# Designing a minibinder against an antibiotic biosynthesis monooxygenase

The target is an antibiotic biosynthesis monooxygenase from Actinomycetes.

Target sequence: MVVFVNRLVLTGSAAELEQRYAKVADFMRAQDGIIRYRLLRSRKDPSVYFNVAEWTDQERFDRALKDPRFRSLLAPVLEVVTGEPYVTDVVLAGEAVQVG

Starting binder sequence: SRLSEEERRELSRAIHELTEERMDRFFEANAGEGGEASGEAFAEFLQMLQDEVPELKREARQQ

Predicted structure:
Amino acid sequence: MVVFVNRLVLTGSAAELEQRYAKVADFMRAQDGIIRYRLLRSRKDPSVYFNVAEWTDQERFDRALKDPRFRSLLAPVLEVVTGEPYVTDVVLAGEAVQVG
Amino acid sequence: SRLSEEERRELSRAIHELTEERMDRFFEANAGEGGEASGEAFAEFLQMLQDEVPELKREARQQ
């Protein structure tokens, strides 16, 4: 499993980021190998967001990046943020214990 | 704000043009048909934008 984590800093408005990101997210959730994504907003600094996307493996993540639709959807997002991206491995994971 | 509406529009256009140029380089060199896109190459492209966009904003404020 590969997790793409991108720390985003607004250069445009929050509403624009969230609206534009939603279109990228709609594309991503249809791709083979997507597990989950979240766009997170820092409570401490509302100009900061985190994009966290979980993929089954790097090959499927890379395949999604090659799709021309990704480029066309990404371009408007990058007009309103800059990013500090990380491609990461999962080194510890767990689920909550269900309580009846 | 320190920028007029016209100055904000010009800055937005400059950011758009820079973004499109760097994106063209990434997708022509690394993605699309026959390209070898990777998450690491994509991360490097985003890092370049992170370095360049704030410089454009600083220059616009110093006019």

All the structures and outcomes here are computed, and none has been tested by experiment.

## The binder's helices and connecting loop

The first mutant, F42Y in helix 2 of the binder, ranks worse than the starting design. It adds a hydroxyl to an aromatic ring, but the model cannot place either version reliably on the target, so there are no contacts to explain the difference.

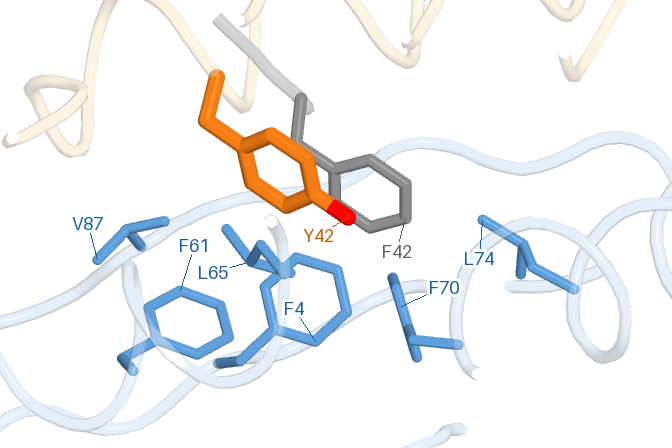
Binder substitution F42Y near target F4, F61, L65 and F70, with the old side chain in gray, the new one in orange and target residues in blue. Throughout, dashed lines are the polar contacts of just the one model drawn; the text goes by what most predictions agree on, which may be fewer bonds.

E20Q, in helix 1, is predicted to be harmful. Glutamine keeps roughly the shape of glutamate while dropping its negative charge. The binder's position remains uncertain, so the loss cannot be tied to a partner on the target.

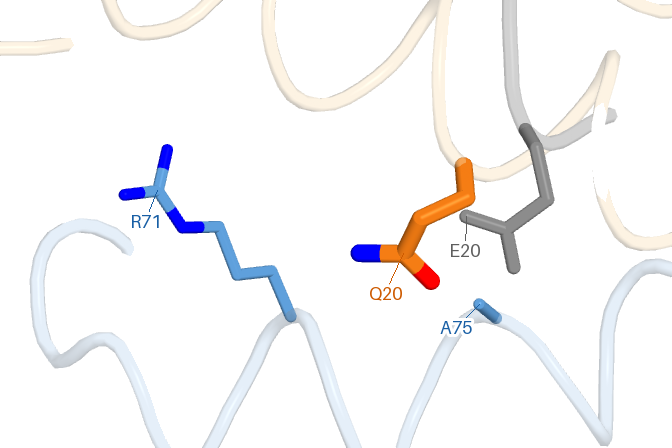
E20Q on the binder, shown with target R71 and A75.

With E20K+A37N+L46A, the binder is less likely to bind, by the model. This reverses a charge in helix 1, and in helix 2 it adds a polar amide and trims a leucine. There is no dependable binding mode, and the three effects cannot be separated.

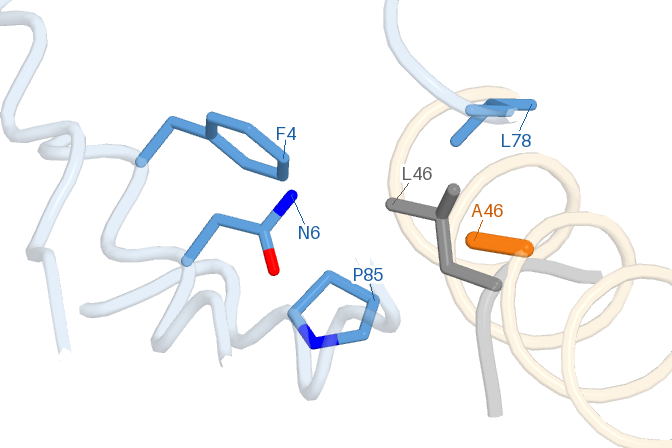
The binder's L46A substitution beside target F4, N6, L78 and P85.

L46I alone also ranks worse. Isoleucine is as hydrophobic as leucine, but it branches closer to the backbone and is somewhat less comfortable in a helix. That could matter, though the predicted complex is too uncertain to tell.

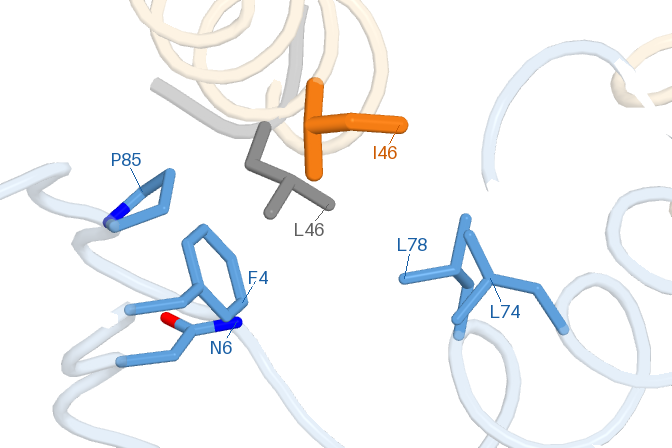
L46I on the binder, with target F4, N6, L74, L78 and P85.

Next is A43L, which is expected to be a weaker binder than the start. It puts a larger nonpolar side chain on helix 2, yet the binder still finds no well-defined place on the target.

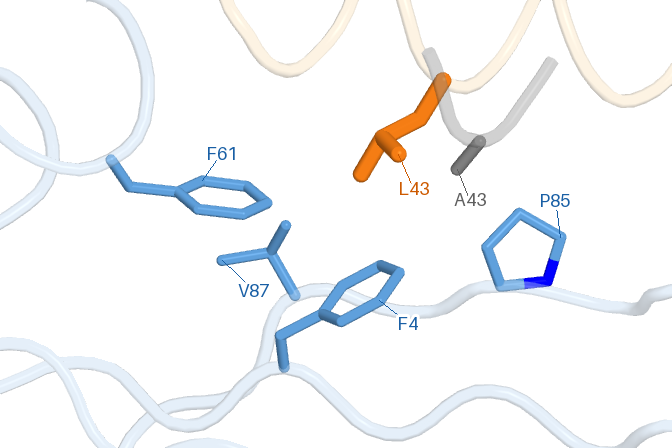
Binder position 43 in the A43L mutant, near target F4, F61, P85 and V87.

Predicted affinity is lower for G32Q+A43L+L49M as well. Here A43L comes with a less flexible loop residue and a more pliable side chain at position 49. Again there are no trustworthy contacts to interpret, and the starting sequence remains the best design so far.

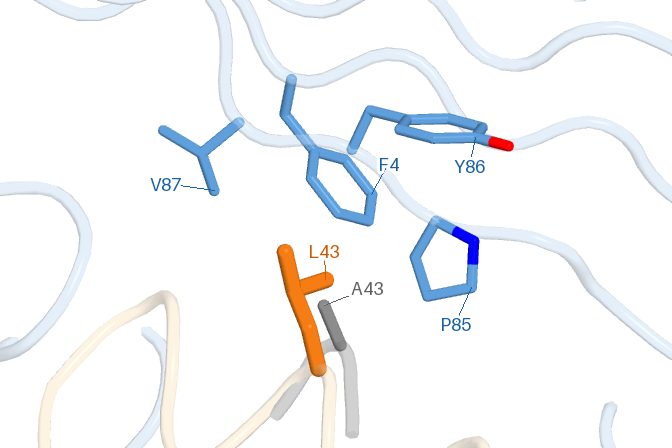
A43L within the triple mutant, alongside target F4, P85, Y86 and V87.

## The nonpolar patch around target L65 and the nearby helix

M23F, in helix 1, ranks far better and is carried forward. With methionine the binder had no reliable placement. With phenylalanine it has one, and the ring rests against target F70, R71 and L74. A broad, rigid ring suits an aromatic neighbor, a leucine and the nonpolar stem of an arginine, so it probably anchors the helix in a way that flexible methionine could not.

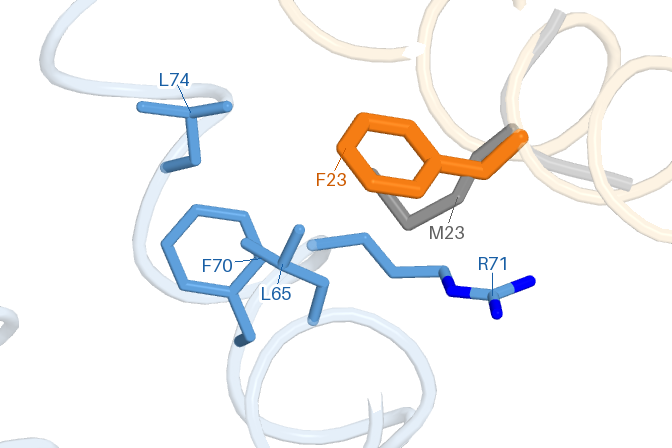
M23F with target L65, F70, R71 and L74, the old binder being laid onto the new pose.

Adding F27L to that design makes it much less likely to bind, by the model. Binder F27, one turn along from F23, lies against target L65 and K66. With leucine there, the model loses confidence in the whole arrangement. The smaller side chain may give up nonpolar coverage that this particular design depends on.

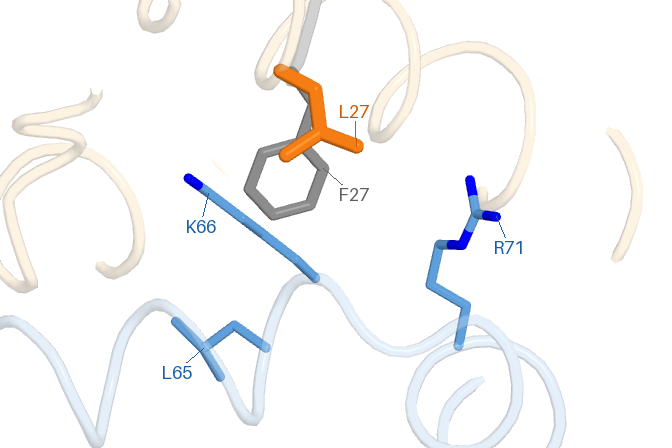
F27L on the binder, next to target L65, K66 and R71.

F42Y, now tested with F23 in place, is predicted to be very harmful. Binder F42 contacts target F4 and L65, while the tyrosine version cannot be placed reliably. A reasonable inference is that this nonpolar spot has too little room for the hydroxyl, or no hydrogen-bond partner to make up for the water it would shed.

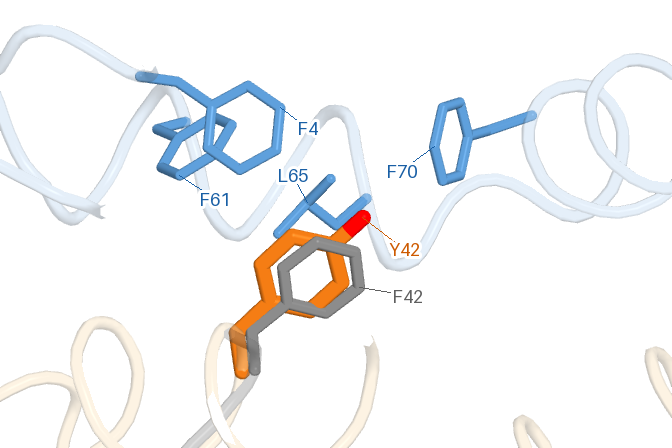
F42Y in the F23-containing binder, among target F4, F61, L65 and F70.

H16A, also in the binder, raises predicted affinity and becomes part of the best design so far. Histidine sits against target A75, whereas alanine only grazes it, so extra contact does not explain the gain. Alanine favors helices and takes up little room, and it may steady helix 1 or relieve crowding.

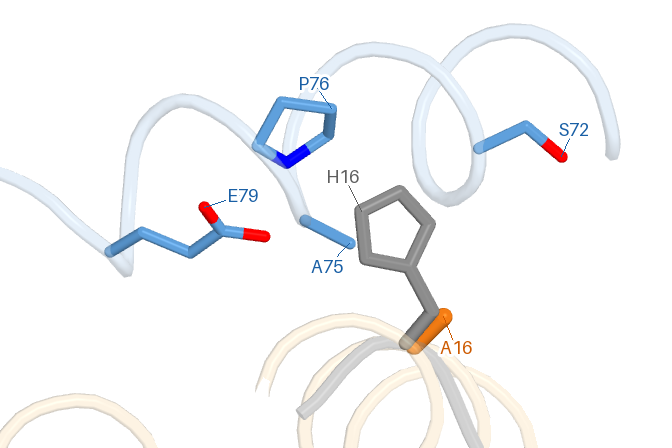
The binder's H16A substitution opposite target S72, A75, P76 and E79.

On this new background, F27L ranks worse and is set aside. Leucine keeps the contact with target K66 but loses the one phenylalanine makes with L65. Meanwhile, binder F42 picks up target F61, which evidently does not make up the difference. The binder does stay in a defined position this time, suggesting that the A16 design copes better with a smaller residue at 27.

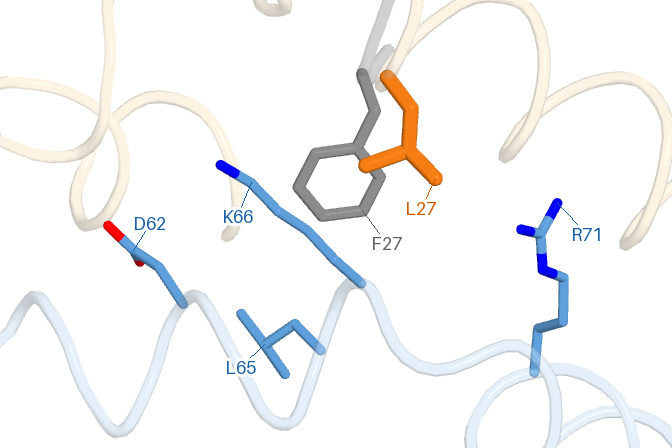
F27L in the A16-containing binder, with target D62, L65, K66 and R71.

## The target's sheet and its borders

The mutant S12I+F42T+P54G is expected to be a much weaker binder. Before the change, binder S12 hydrogen-bonds to target E79, F42 contacts F4 and L65, and P54 just brushes T82. Afterward the placement is unreliable. Isoleucine cannot make the serine's hydrogen bond, threonine is small and polar for a hydrophobic site, and glycine can loosen a helix. Any or all of these could be responsible.

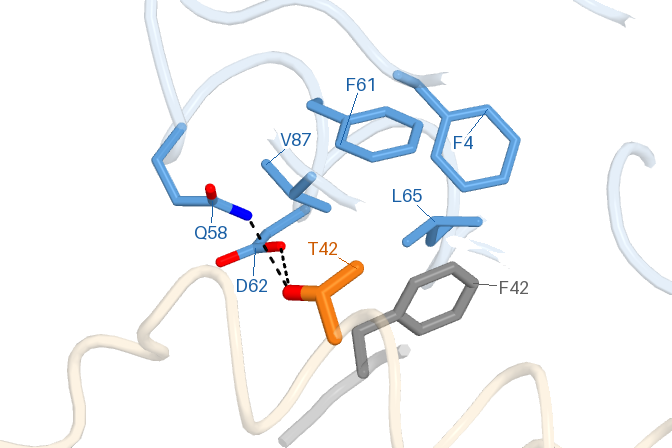
F42T from the triple mutant, surrounded by target F4, Q58, F61, D62, L65 and V87.

D24E+F27Y+L46K ranks far worse too, and the model can no longer settle on a binding mode. In the best design so far, binder D24 forms a salt bridge with target R71, F27 lies on L65 and K66, and L46 meets F4 and P85. Glutamate keeps the charge but changes its reach, and tyrosine adds a polar tip. Putting a charged lysine against F4 and P85 looks especially costly, although this mutant does not isolate it.

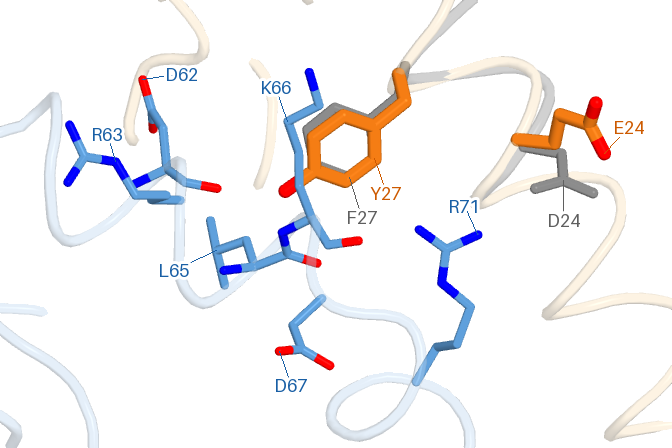
F27Y and D24E near target D62, L65, K66 and R71, with the mutant laid onto the earlier design's pose.

F27L+Q50Y+P54A is more likely to bind, by the model, and all three substitutions are carried forward. Binder Q50 hydrogen-bonds to target N6 and to the backbone of G83, and also lies against G83. Y50 gives up the backbone bond but keeps one to N6, and it spreads across N6, L78, T82, G83 and P85. Tyrosine seems well suited to a surface that offers both nonpolar area and a polar partner.

A54, like the proline it replaces, has only a glancing contact with target T82, but it restores a backbone NH that may make helix 2 more regular. Nearby, binder K57 gains hydrogen bonds to the backbone of target L78 and V81. L27 again keeps K66 and loses L65, while binder F42 again gains F61. Since F27L alone is unfavorable on the same background, the benefit probably comes from Q50Y, P54A or the two together.

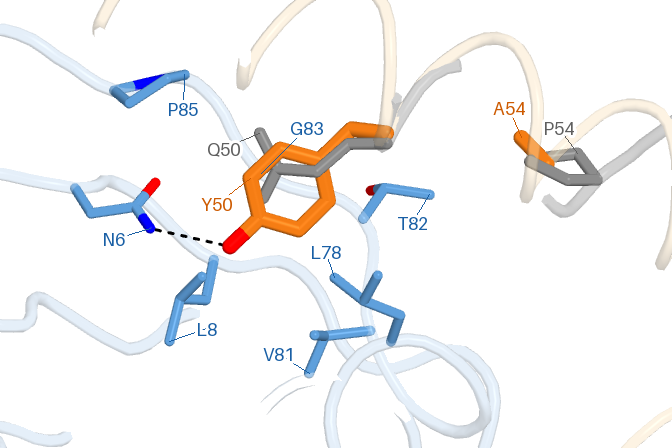
Q50Y and P54A on the binder, facing target N6, L8, L78, V81, T82, G83 and P85.

F42I is predicted to be harmless but brings no gain, so phenylalanine stays. Binder F42 contacts target F4, F61 and L65, whereas I42 contacts F61 and D62. Elsewhere, binder F23 and F26 now reach L65, and the backbone of G35 hydrogen-bonds to target K66. In exchange, binder S38 loses its bond to D62 and Y50 no longer lies against N6. These shifts appear to cancel out. Set beside the tyrosine results, this suggests that being nonpolar matters more at 42 than being aromatic.

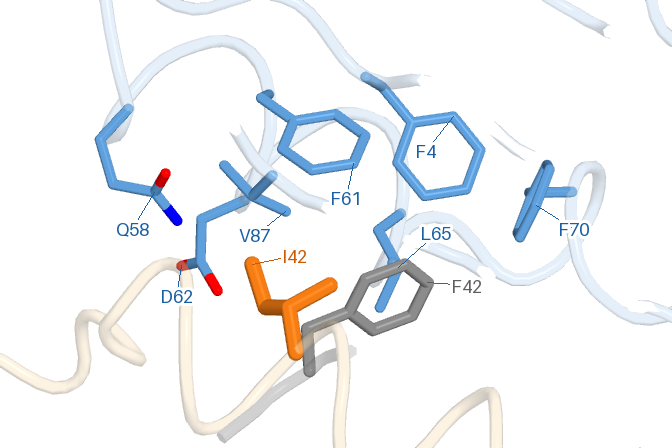
F42I on the binder, with target F4, Q58, F61, D62, L65, F70 and V87.

## Around target R71 and D62

E20S leaves predicted affinity essentially unchanged and is not kept. Binder E20 lies along target R71 and forms a salt bridge with it. Serine loses both interactions and instead hydrogen-bonds to R71 through its backbone. The salt bridge therefore looks dispensable in this design, perhaps because binder D24 also pairs with that arginine. It does not follow that any residue will do, given that E20Q ranks worse in the starting sequence.

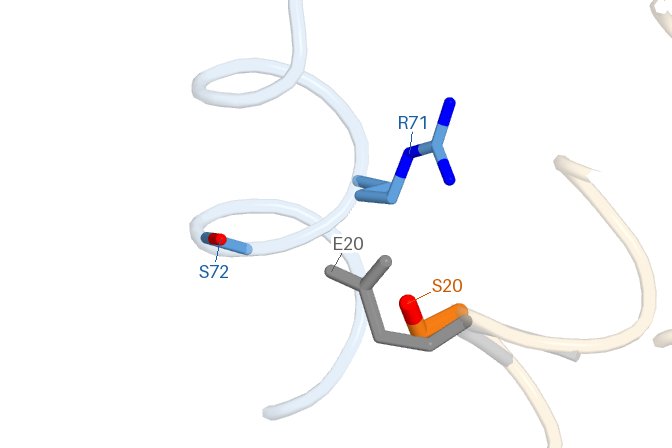
The binder's E20S substitution beside target R71 and S72.

For A16V+F23L+F42K, predicted affinity drops sharply and the binder loses its defined position. Binder A16 only skims target A75, but F23 covers F70, R71 and L74, and F42 covers F4, F61 and L65. The mutant shrinks one of these aromatic side chains and replaces the other with a charge, while valine is a poorer helix former than alanine. Disturbing both hydrophobic sites is a plausible cause, but the blame cannot be divided.

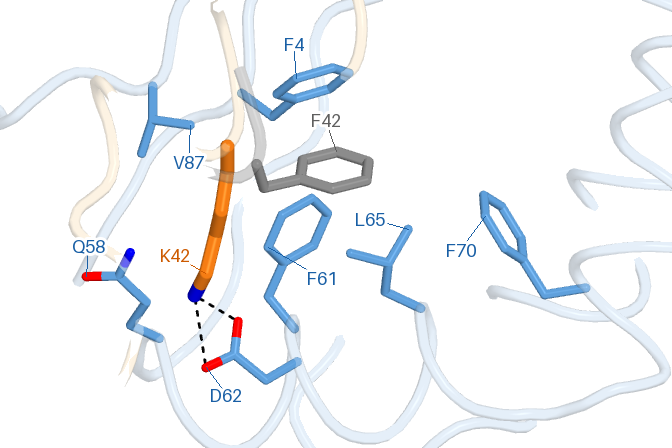
F42K from the triple mutant, among target F4, Q58, F61, D62, L65, F70 and V87.

F23L+E36T+S38D ranks far worse than the best design so far. Binder L23 still touches target F70 and R71 but loses L74, which binder T19 now contacts. E36T removes a negative charge close to target D89, in principle a relief, and the threonine makes only faint contact with Q58 and D62. S38D loses the hydrogen bond to D62 and has no lasting contact of its own, possibly because the two aspartates repel. The smaller residue at 23 and the new charge at 38 are both reasonable suspects, and neither is tested alone.

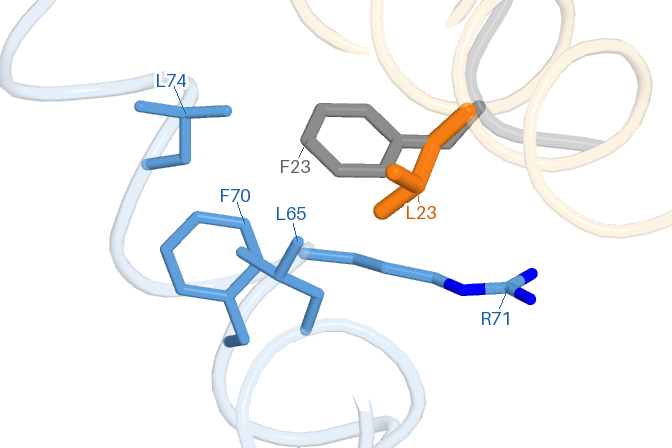
F23L from the triple mutant, against target L65, F70, R71 and L74.

## The whole interface

The best design overall carries H16A+M23F+F27L+Q50Y+P54A. It ranks far better than the start, and the model is confident about its interface.

Final binder sequence: SRLSEEERRELSRAIAELTEERFDRFLEANAGEGGEASGEAFAEFLQMLYDEVAELKREARQQ

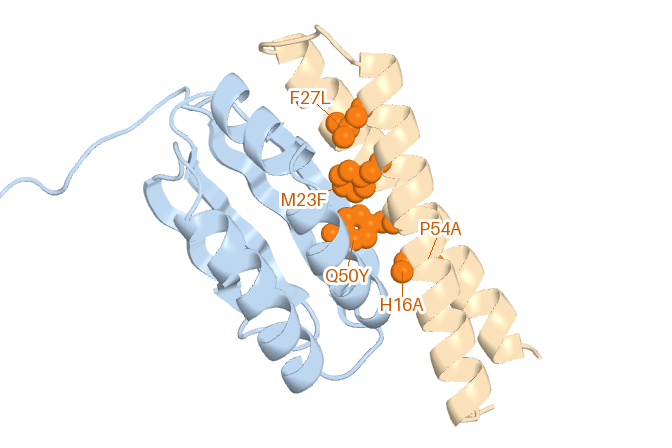
The final complex, with the target in pale blue, the binder in pale orange and the side chains that differ from the start as orange spheres.

The predictions favor a binder that covers the target's nonpolar surface with both helices. The clearest preference is for phenylalanine at binder position 23, against target F70, R71 and L74. Position 42 favors a sizable hydrophobic side chain near target F4, F61 and L65, with phenylalanine and isoleucine about equal. Binder L46 covers target F4 and P85, while L49 and V53 meet L78. At position 27, beside target K66, phenylalanine is preferred in direct comparisons, even though the final design has leucine.

Toward the target's sheet, the favored combination is tyrosine at binder position 50, bonding to target N6 and covering its neighbors, with alanine at 54. Alanine is also preferred to histidine at 16, opposite target A75.

Polar contacts surround these hydrophobic ones in the model. Binder D24 and E20 pair with target R71, although serine serves about as well at 20. Binder S12 hydrogen-bonds to target E79, S38 to D62, Q47 to the backbone of G83, and K57 to T11 and the backbone of L78 and V81.

The predictions argue most directly against tyrosine at 42 and a return to methionine at 23. On the weaker evidence of combined substitutions, they also discourage leucine at 23, threonine or lysine at 42, lysine at 46, and an acidic residue at 38 next to the target's D62.